Antibody Fv design against a bacterial glutaredoxin domain-containing protein

Target: MIYLYSKPNCPKCEARYVELDTQGVDYEVRDARRLEGGLPVDDLDAIDREAHVQLNMNNMELPVEVQVD

Starting Fv, with heavy (HC) and light (LC) chains each numbered sequentially: VH: QVQLQQSGAELMNPGASVKISCKSTGYDYKYLSIEWVKQRPGHGLEWMGEILPKHGLINHNEKFKGKAIFTADASSNTAYMELSSLTSEDSAVYYCARKDFIDKTAFEYWGQGTLVTVSA VL: DVLMTQTPLSLPVSLGDQASISCRSSQTLLNSDGDNILEWYLQKPGQSPKLLIYKASERYSGVPDRVSGSGSGTDFTLKISRVEAEDLGVYYCFQTLHDPFTFGGGTKLEIK

Folding the sequences together gives this model.
Amino acid sequence: MIYLYSKPNCPKCEARYVELDTQGVDYEVRDARRLEGGLPVDDLDAIDREAHVQLNMNNMELPVEVQVD
Amino acid sequence: QVQLQQSGAELMNPGASVKISCKSTGYDYKYLSIEWVKQRPGHGLEWMGEILPKHGLINHNEKFKGKAIFTADASSNTAYMELSSLTSEDSAVYYCARKDFIDKTAFEYWGQGTLVTVSA
Amino acid sequence: DVLMTQTPLSLPVSLGDQASISCRSSQTLLNSDGDNILEWYLQKPGQSPKLLIYKASERYSGVPDRVSGSGSGTDFTLKISRVEAEDLGVYYCFQTLHDPFTFGGGTKLEIK
């Protein structure tokens, strides 16, 4: 299961939707804006925290994805 | 052929809420957003926001955050906009439109518009 | 917000005249792929807006050759080479590169 962190008006995110759909890969979209500062830590789950790490490693560029088996 | 059919005109009391529907029929483009546009006489066109029905992502124009709520029902190909706490400034024609982000990034298809009139 | 400034606000013409409408944005509308994310719409009285031009210069299907778009970056122009009755109405430029999406104020093309 892939969790894809995206936002509206994101061409790279839109391209990734097409790629995953063409491959027949199941994914769930999450609003990447939930990873912005000011949110309580308790509102973020383990997938969100991993996505935040991936976002930092990806130079704050969207999309980012978390694979969960 | 893609068509967007909006719900009919509404005459509303101040302070009430109204929910406008936008049903998509014809060929569906898999990668789209439903856009909402306000047209008040003398004010031209204003983009209110969008919903990406497949993924549930919503983007508001901050001006309309708290005034408009966008939802969608993928099983019926219908998007909705709810306007709350109506005032005379909400009297307008409201359009839905589709943006296809694969081939074109333009509002290719528009609904017929829904007139909302808020009594004084 | 990106400010979209259209001039003129009203453009009175005779049928057969050439018409030219300007749209200027407060920020560049050129994206990283080299496309200008600028559209033109015509709204006739009592009707929904209709797409005429996308990516600044691409005519939408069914739009006659006498309607053309040009420009890049922050300065854009819509031209109608020979105005016909079906061209009358209000023209809007529109950008969808920057959030929030913003329309120009409109230009009314009308018979003088």
């Amino acid at each position: 299961m892939i969790y894809l962190y995206s936002k509206p008006n994101c061409p790279k995110c839109e391209a990734r939707y097409v790629e995953l759909d063409t491959q027949g890969v199941d994914y769930e979209v999450r609003d990447a804006r939930r990873l912005e500062g000011g949110l309580p830590v308790d509102d973020l789950d383990a997938i969100d925290r991993e996505a935040h790490v991936q976002l930092n490693m990806n130079n704050m560029e969207l999309p980012v994805e978390v694979q969960v088996d | 052929q893609v068509q967007l059919q909006q719900s009919g005109a509404e005459l509303m009391n101040p302070g009430a809420s109204v929910k406008i529907s936008c049903k998509s029929t014809g060929y569906d483009y898999k990668y789209l957003s439903i856009e909402w546009v306000k047209q008040r006489p003398g004010h031209g066109l204003e983009w209110m926001g969008e919903i990406l029905p497949k993924h549930g992502l919503i983007n508001h124009n901050e001006k309309f955050k708290g005034k408009a709520i966008f939802t969608a029902d993928a099983s019926s190909n219908t998007a909705y906009m709810e306007l709350s706490s109506l005032t005379s400034e909400d009297s307008a024609v409201y359009y839905c439109a589709r943006k296809d982000f694969i081939d074109k990034t333009a509002f290719e298809y528009w609904g017929q518009g829904t007139l909302v009139t808020v009594s004084a | 917000d990106v400010l979209m400034t259209q001039t003129p606000l009203s453009l009175p013409v005779s049928l057969g005249d050439q018409a030219s409408i300007s749209c200027r944005s407060s920020q560049t509308l050129l994206n990283s792929d080299g496309d200008n994310i600028l559209e033109w719409y015509l709204q006739k009285p009592g009707q929904s807006p209709k797409l005429l031009i996308y990516k600044a210069s691409e005519r939408y299907s069914g739009v006659p050759d006498r309607v053309s778009g040009s420009g890049s970056g922050t300065d854009f122009t819509l031209k109608i080479s020979r105005v016909e009755a079906e061209d009358l109405g209000v023209y809007y430029c529109f950008q969808t590169l920057h959030d929030p999406f913003t329309f120009g104020g409109g230009t009314k093309l009308e018979i003088k």

All structures and binding effects here are computed rather than measured.

Step 1. HC Phe107Leu ranks better than the start and becomes the incumbent. The starting Fv cannot be placed reliably on the target, while this variant can. Leu107, in CDR-H3, makes no lasting contact itself, so any benefit is presumably indirect, perhaps through loop shape.

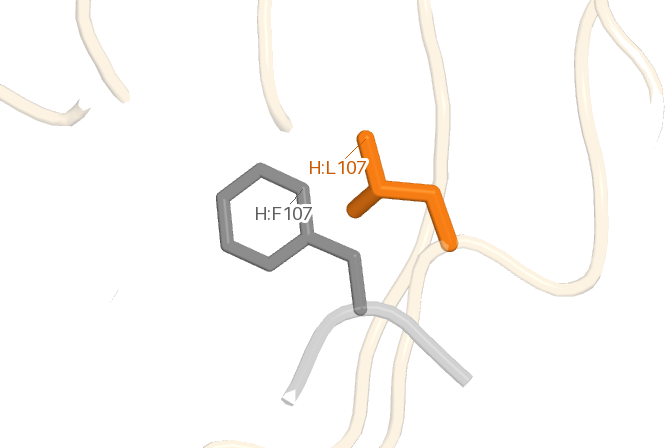
HC Phe107Leu, with no target residue near enough to draw; close-ups show old side chains in gray, new ones in orange and target residues in blue. Throughout, dashed lines are the polar contacts of just the one model drawn; the text follows the consensus of the predictions, so the two can differ.

Step 2. HC Leu57Phe + Asn59His + Phe101Arg ranks far worse, leaving no dependable binding mode. In the incumbent's CDR-H2, Leu57 lies against target Lys7, Pro8, Val29 and Asp31, and Asn59 against Pro8. In CDR-H3, Phe101 meets target Glu14 and Tyr17. Crowding or the new charge could be responsible.

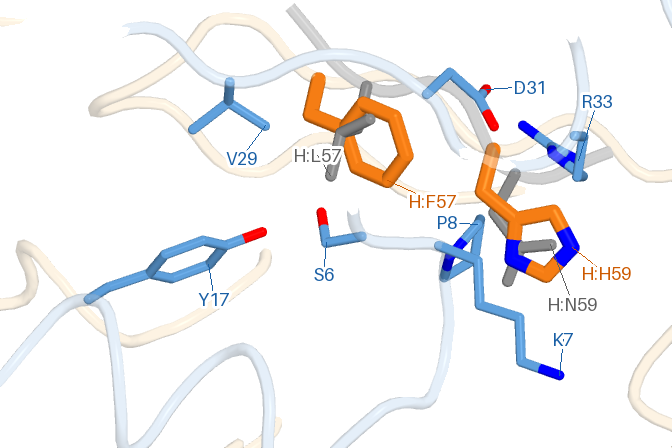
HC Leu57Phe + Asn59His near target Lys7, Pro8, Val29 and Asp31.

Step 3. With HC Phe101Tyr + Ile102Leu, predicted affinity decreases sharply. The original pair covers target Glu14, Tyr17 and Val18 on a helix, but the variant's placement is uncertain. An added hydroxyl and a shifted branch point are modest changes, which suggests a shape-sensitive fit.

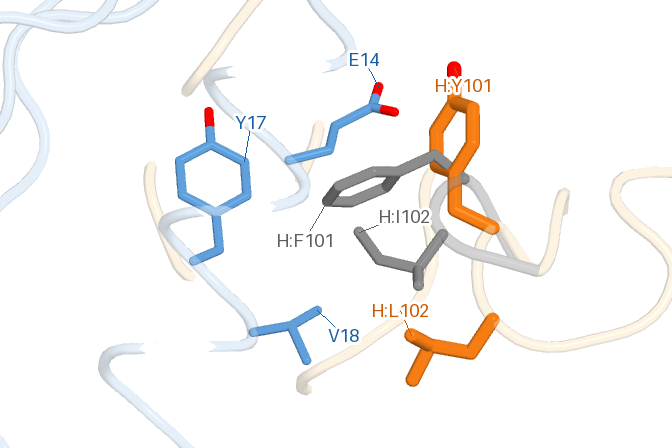
HC Phe101Tyr + Ile102Leu laid onto the earlier pose, beside target Glu14, Tyr17 and Val18.

Step 4. HC Asn59Tyr alone is predicted to be severely damaging. Asn59 sits against target Pro8, and with tyrosine the complex no longer models convincingly. There may be too little room beside this loop for a large ring.

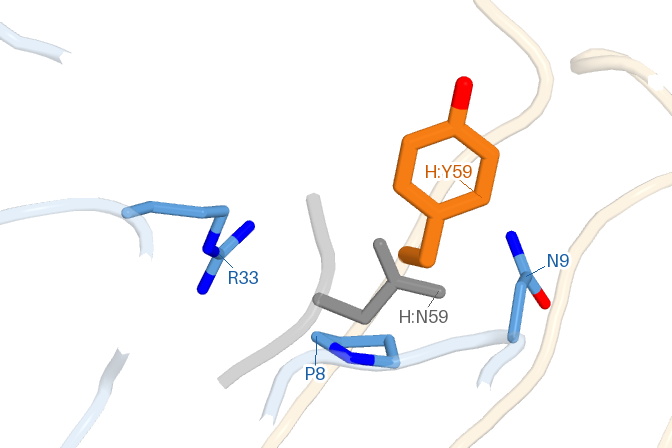
HC Asn59Tyr with target Pro8, Asn9 and Arg33.

Step 5. HC Leu57Met + Asn59His ranks worse. His59 still meets target Pro8, while Met57 gains Ser6 but gives up Val29. Elsewhere, HC Lys30 loses its salt bridge to target Asp21. Flexible methionine may cover the valine less well than leucine, though histidine could share the blame.

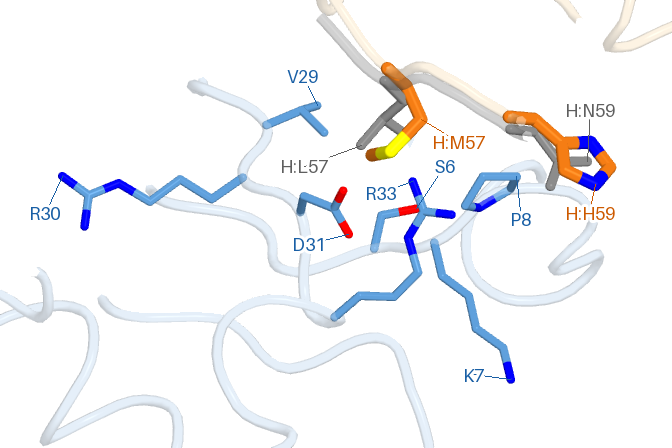
HC Leu57Met + Asn59His around target Ser6, Pro8, Val29 and Asp31.

Step 6. Predicted affinity decreases steeply with HC Asn59Glu. The docking becomes unreliable, even though target Arg33 is nearby as a possible charge partner. Together with the tyrosine result, this suggests that the spot beside target Pro8 prefers a compact, neutral residue.

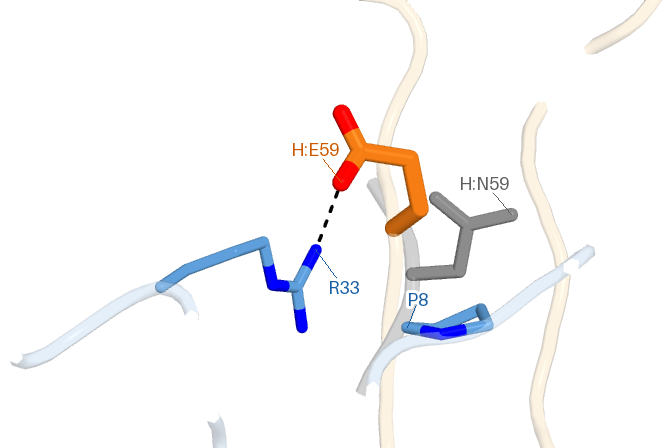
HC Asn59Glu near target Pro8 and Arg33.

Step 7. HC Phe101Ile + LC Asp99Gln + LC Phe101Leu ranks worse, with no well-defined complex. In the incumbent's CDR-L3, Asp99 hydrogen-bonds to target Asn9 and LC Phe101 grazes it. That site and the HC Phe101 contact with target Glu14 and Tyr17 change together, so the cause stays open.

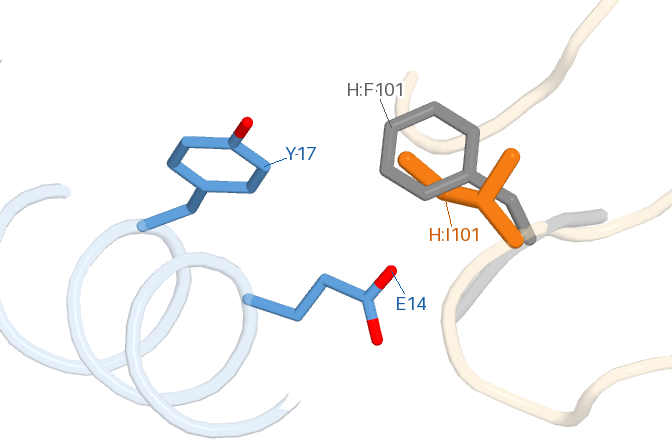
HC Phe101Ile beside target Glu14 and Tyr17.

Step 8. HC Ile58Thr + Phe101Lys + Leu107Ala is predicted to be highly damaging, and no trustworthy pose emerges. Ile58 bonds to target Arg33 through its backbone, which threonine could also do in principle. Losing hydrophobic bulk at all three positions may unsettle the loops.

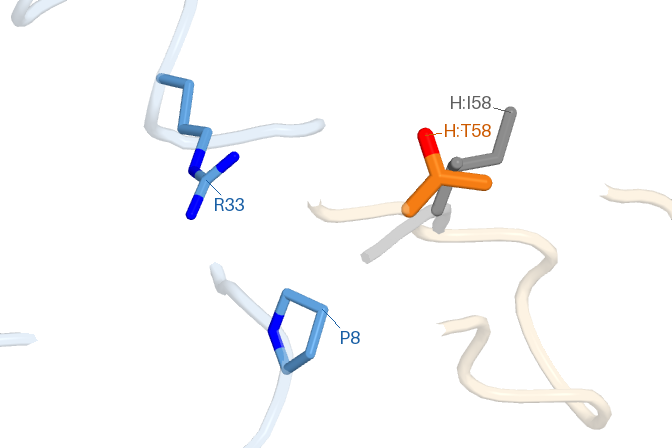
HC Ile58Thr with target Pro8 and Arg33.

Step 9. HC Phe101Leu + Thr105Arg ranks better and is carried forward. Thr105 had no consistent partner, whereas Arg105 lies against target Pro11 and forms a salt bridge with Glu14, replacing the one from HC Lys104. Leu101 keeps target Glu14 but releases Tyr17, which HC Tyr31 picks up. HC Leu52 gains target Pro8, and HC Lys54 takes over from Lys30 at target Asp21. Arginine's reach and charge plausibly help, but neither substitution is tested alone.

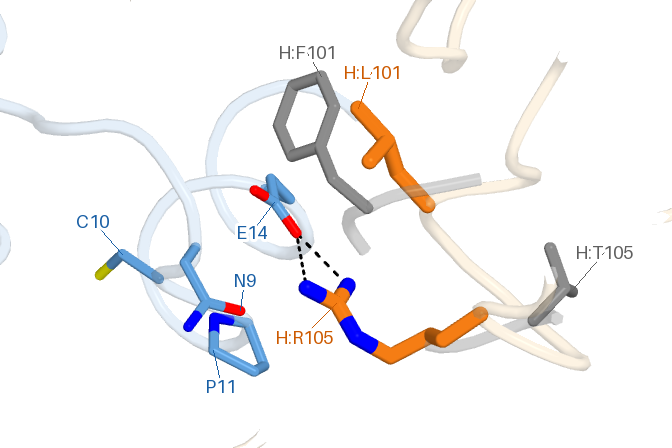
HC Phe101Leu + Thr105Arg, the two designs superposed, with target Asn9, Cys10, Pro11 and Glu14.

Step 10. HC Leu101Asn + Arg105Tyr ranks far below the new incumbent, and its position on the target is unresolved. Both residues had engaged target Glu14. Asparagine offers less nonpolar surface and tyrosine cannot form the salt bridge, so either loss could matter.

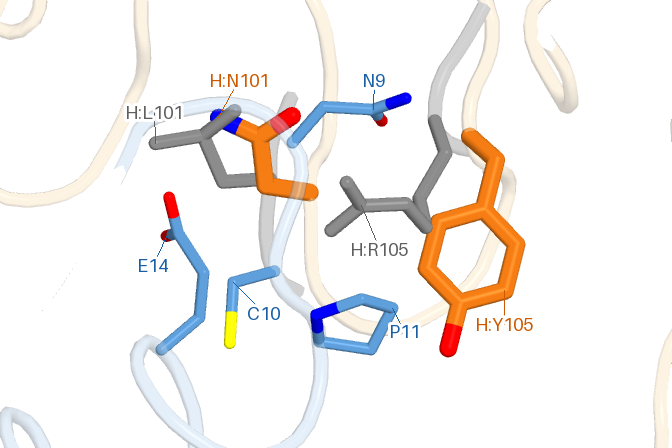
HC Leu101Asn + Arg105Tyr near target Pro11 and Glu14.

Step 11. For HC Leu52Phe + Arg105Ile, predicted affinity decreases greatly. Phe52 retains target Pro8, but Ile105 holds neither Pro11 nor Glu14. HC Ile102 leaves target Glu14 and Val18, and LC Thr96 loses its backbone bond to target Asn9, although HC Glu50 gains a hydrogen bond there. The pattern fits a role for Arg105 in anchoring CDR-H3.

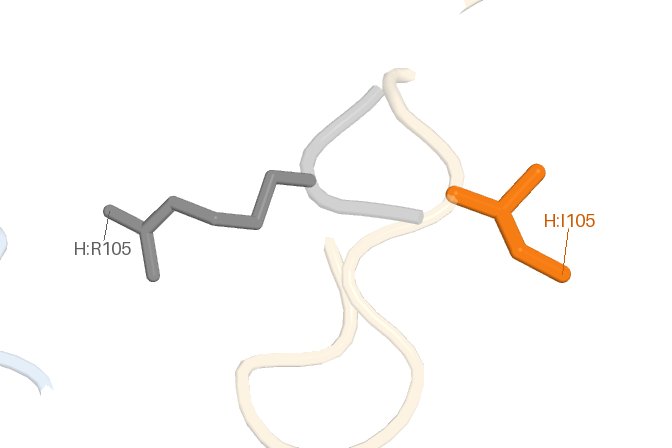
HC Arg105Ile, the two designs superposed, with no target residue within drawing range.

Step 12. HC His55Glu + LC Thr96Asn + LC Phe101Thr is predicted to be strongly damaging, and the docking is ambiguous. His55, in CDR-H2, nestles against target Tyr17, Tyr27 and Val29 and hydrogen-bonds to Tyr27. A carboxylate probably suits that largely nonpolar patch poorly, but both LC substitutions also alter residues touching target Asn9.

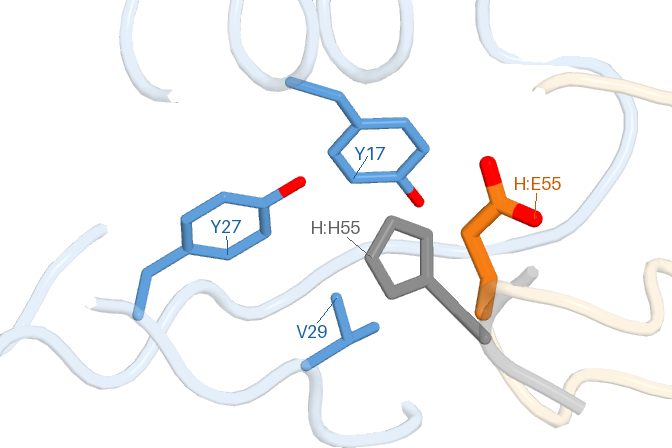
HC His55Glu among target Tyr17, Tyr27 and Val29.

Step 13. HC Tyr31Met + LC Asp99Glu + LC Phe101Ile ranks much worse and yields no credible placement. Tyr31, in CDR-H1, covers target Tyr17 and Val18 while hydrogen-bonding to Asp21, a bond methionine cannot replace. The LC changes beside target Asn9 may also contribute.

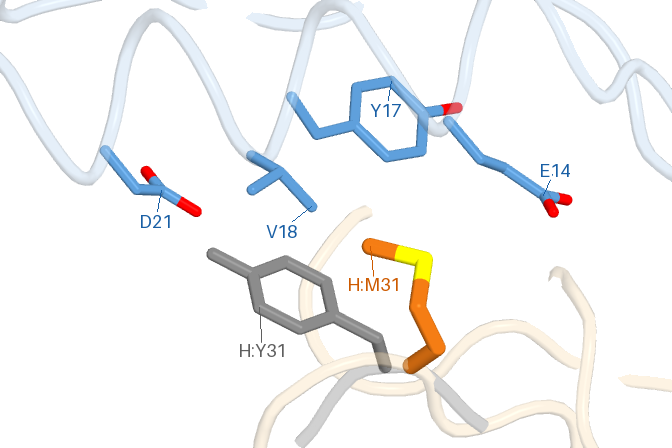
HC Tyr31Met with target Tyr17, Val18 and Asp21.

Step 14. HC Tyr31His + Leu57Trp brings a large decrease in predicted affinity. His31 keeps target Tyr17 and Val18 but bonds to Glu14 instead of Asp21, and Trp57 spreads onto target Ser6 and Arg30. Meanwhile, HC Arg105 loses its Glu14 salt bridge, and HC His55 leaves target Tyr27 and bonds to Tyr17. Broader coverage apparently fails to repay the displaced interactions.

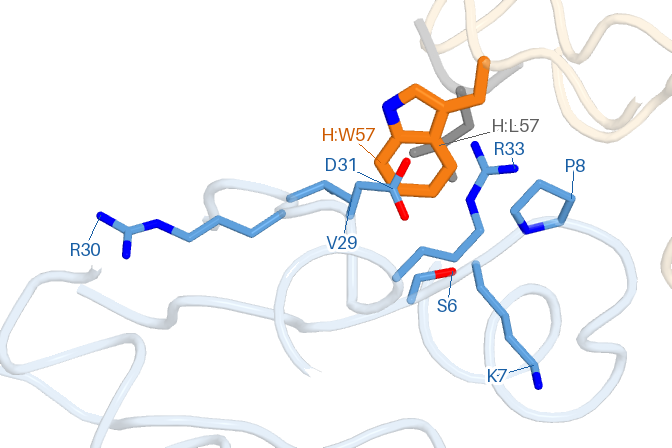
HC Leu57Trp against target Ser6, Lys7, Pro8, Val29, Arg30 and Asp31.

Step 15. HC Asp100Leu + HC Ile102Leu + LC Thr96Ser ranks worse. Leu102 still touches target Glu14 and Val18, Ser96 keeps the backbone bond to target Asn9, and HC position 100 has no regular partner in either design. These contacts do not explain the decline.

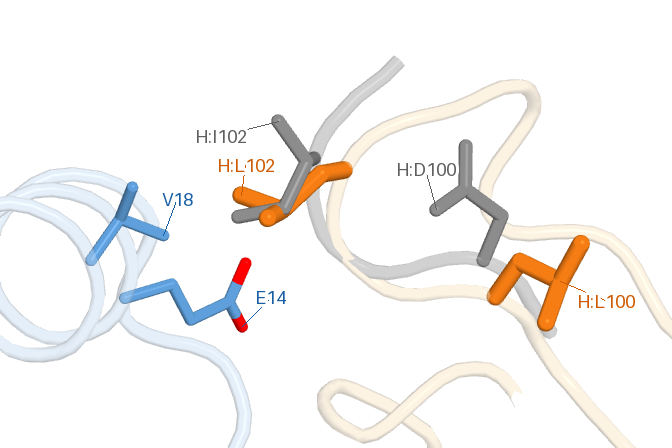
HC Asp100Leu + Ile102Leu near target Glu14 and Val18.

Step 16. HC Leu32Val + His55Tyr + Ile58Tyr is predicted to be advantageous and becomes the incumbent. Tyr55 preserves histidine's contacts with target Tyr17, Tyr27 and Val29, including the Tyr27 hydrogen bond. Tyr58 keeps the backbone bond to target Arg33, Val32 stays out of contact, and HC Leu57 gains target Ser6. The larger ring at 55 may fill its patch better, though its contribution is not isolated.

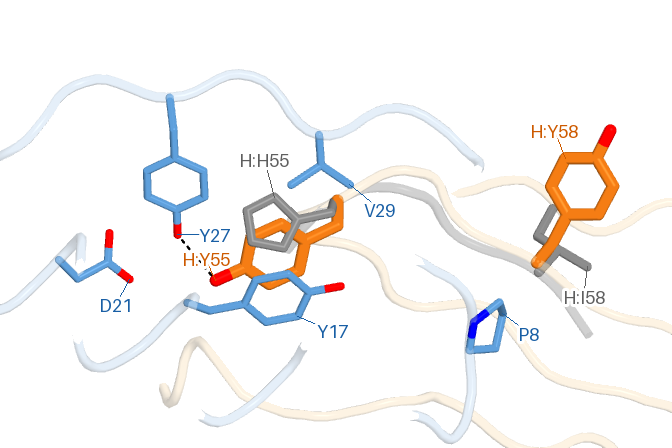
HC His55Tyr + Ile58Tyr with target Pro8, Tyr17, Tyr27 and Val29.

Step 17. HC Tyr31Met + HC Leu52Phe + LC Leu97Tyr ranks far worse, without a reliable binding mode. Tyr31's bond to target Asp21 is again forfeited, while larger residues replace Leu52 at target Pro8 and LC Leu97 at the fringe of target Asn9. Lost hydrogen bonding and crowding are both plausible causes.

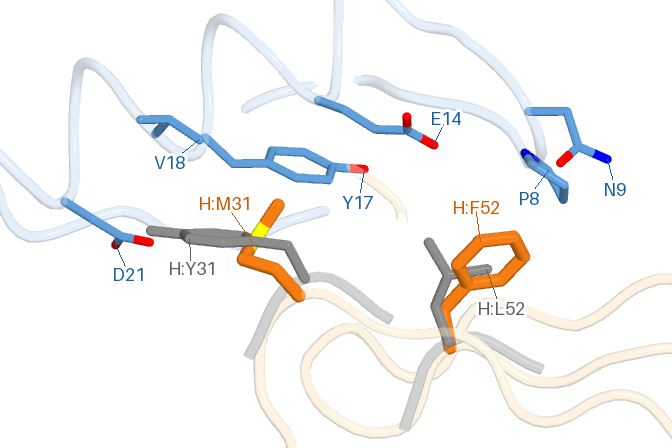
HC Tyr31Met + Leu52Phe near target Pro8, Tyr17, Val18 and Asp21.

The best design overall comes from step 16 and carries HC Leu32Val + His55Tyr + Ile58Tyr + Phe101Leu + Thr105Arg + Phe107Leu. It ranks far better than the start, with a moderately confident predicted interface.

Final Fv: VH: QVQLQQSGAELMNPGASVKISCKSTGYDYKYVSIEWVKQRPGHGLEWMGEILPKYGLYNHNEKFKGKAIFTADASSNTAYMELSSLTSEDSAVYYCARKDLIDKRALEYWGQGTLVTVSA VL: DVLMTQTPLSLPVSLGDQASISCRSSQTLLNSDGDNILEWYLQKPGQSPKLLIYKASERYSGVPDRVSGSGSGTDFTLKISRVEAEDLGVYYCFQTLHDPFTFGGGTKLEIK

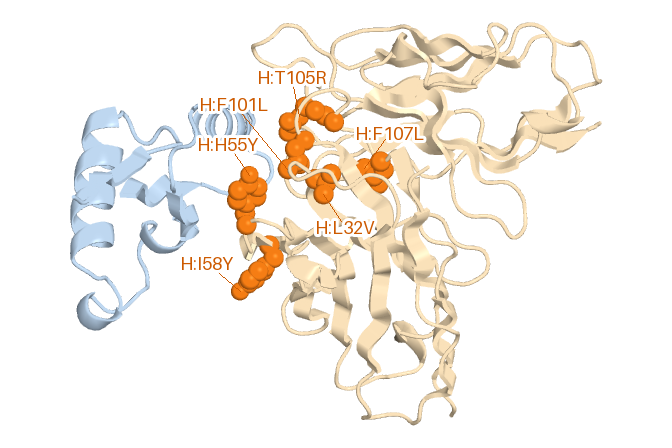
The final complex, with the target in pale blue, the binder in pale orange and side chains that differ from the start as orange spheres.

On the target's helical face, the predictions favor nonpolar contact combined with partners for the acidic residues. HC Leu101 and Ile102 cover the Glu14 and Val18 region, while Arg105 pairs with Glu14 and reaches Pro11 and Asn9. HC Tyr31 covers target Tyr17 and Val18 and hydrogen-bonds to Asp21, which also pairs with HC Lys30. The target's Tyr17, Tyr27 and Val29 patch appears to suit a hydrogen-bonding ring at HC 55.

Around target Pro8, the predictions favor moderate size: leucine at HC 52 and 57, alongside Glu50, and asparagine at 59. Target Arg33 bonds to HC Asn59 and the backbone of HC 58, while target Asn9 is held by the LC Thr96 backbone and LC Phe101.

The clearest things to avoid are tyrosine and glutamate at HC 59, each tested alone. Combined substitutions also argue, less directly, against aromatics at HC 52 or 57, polar or charged residues at HC 101, an acid at HC 55, and replacing HC Tyr31, Ile102 or Arg105.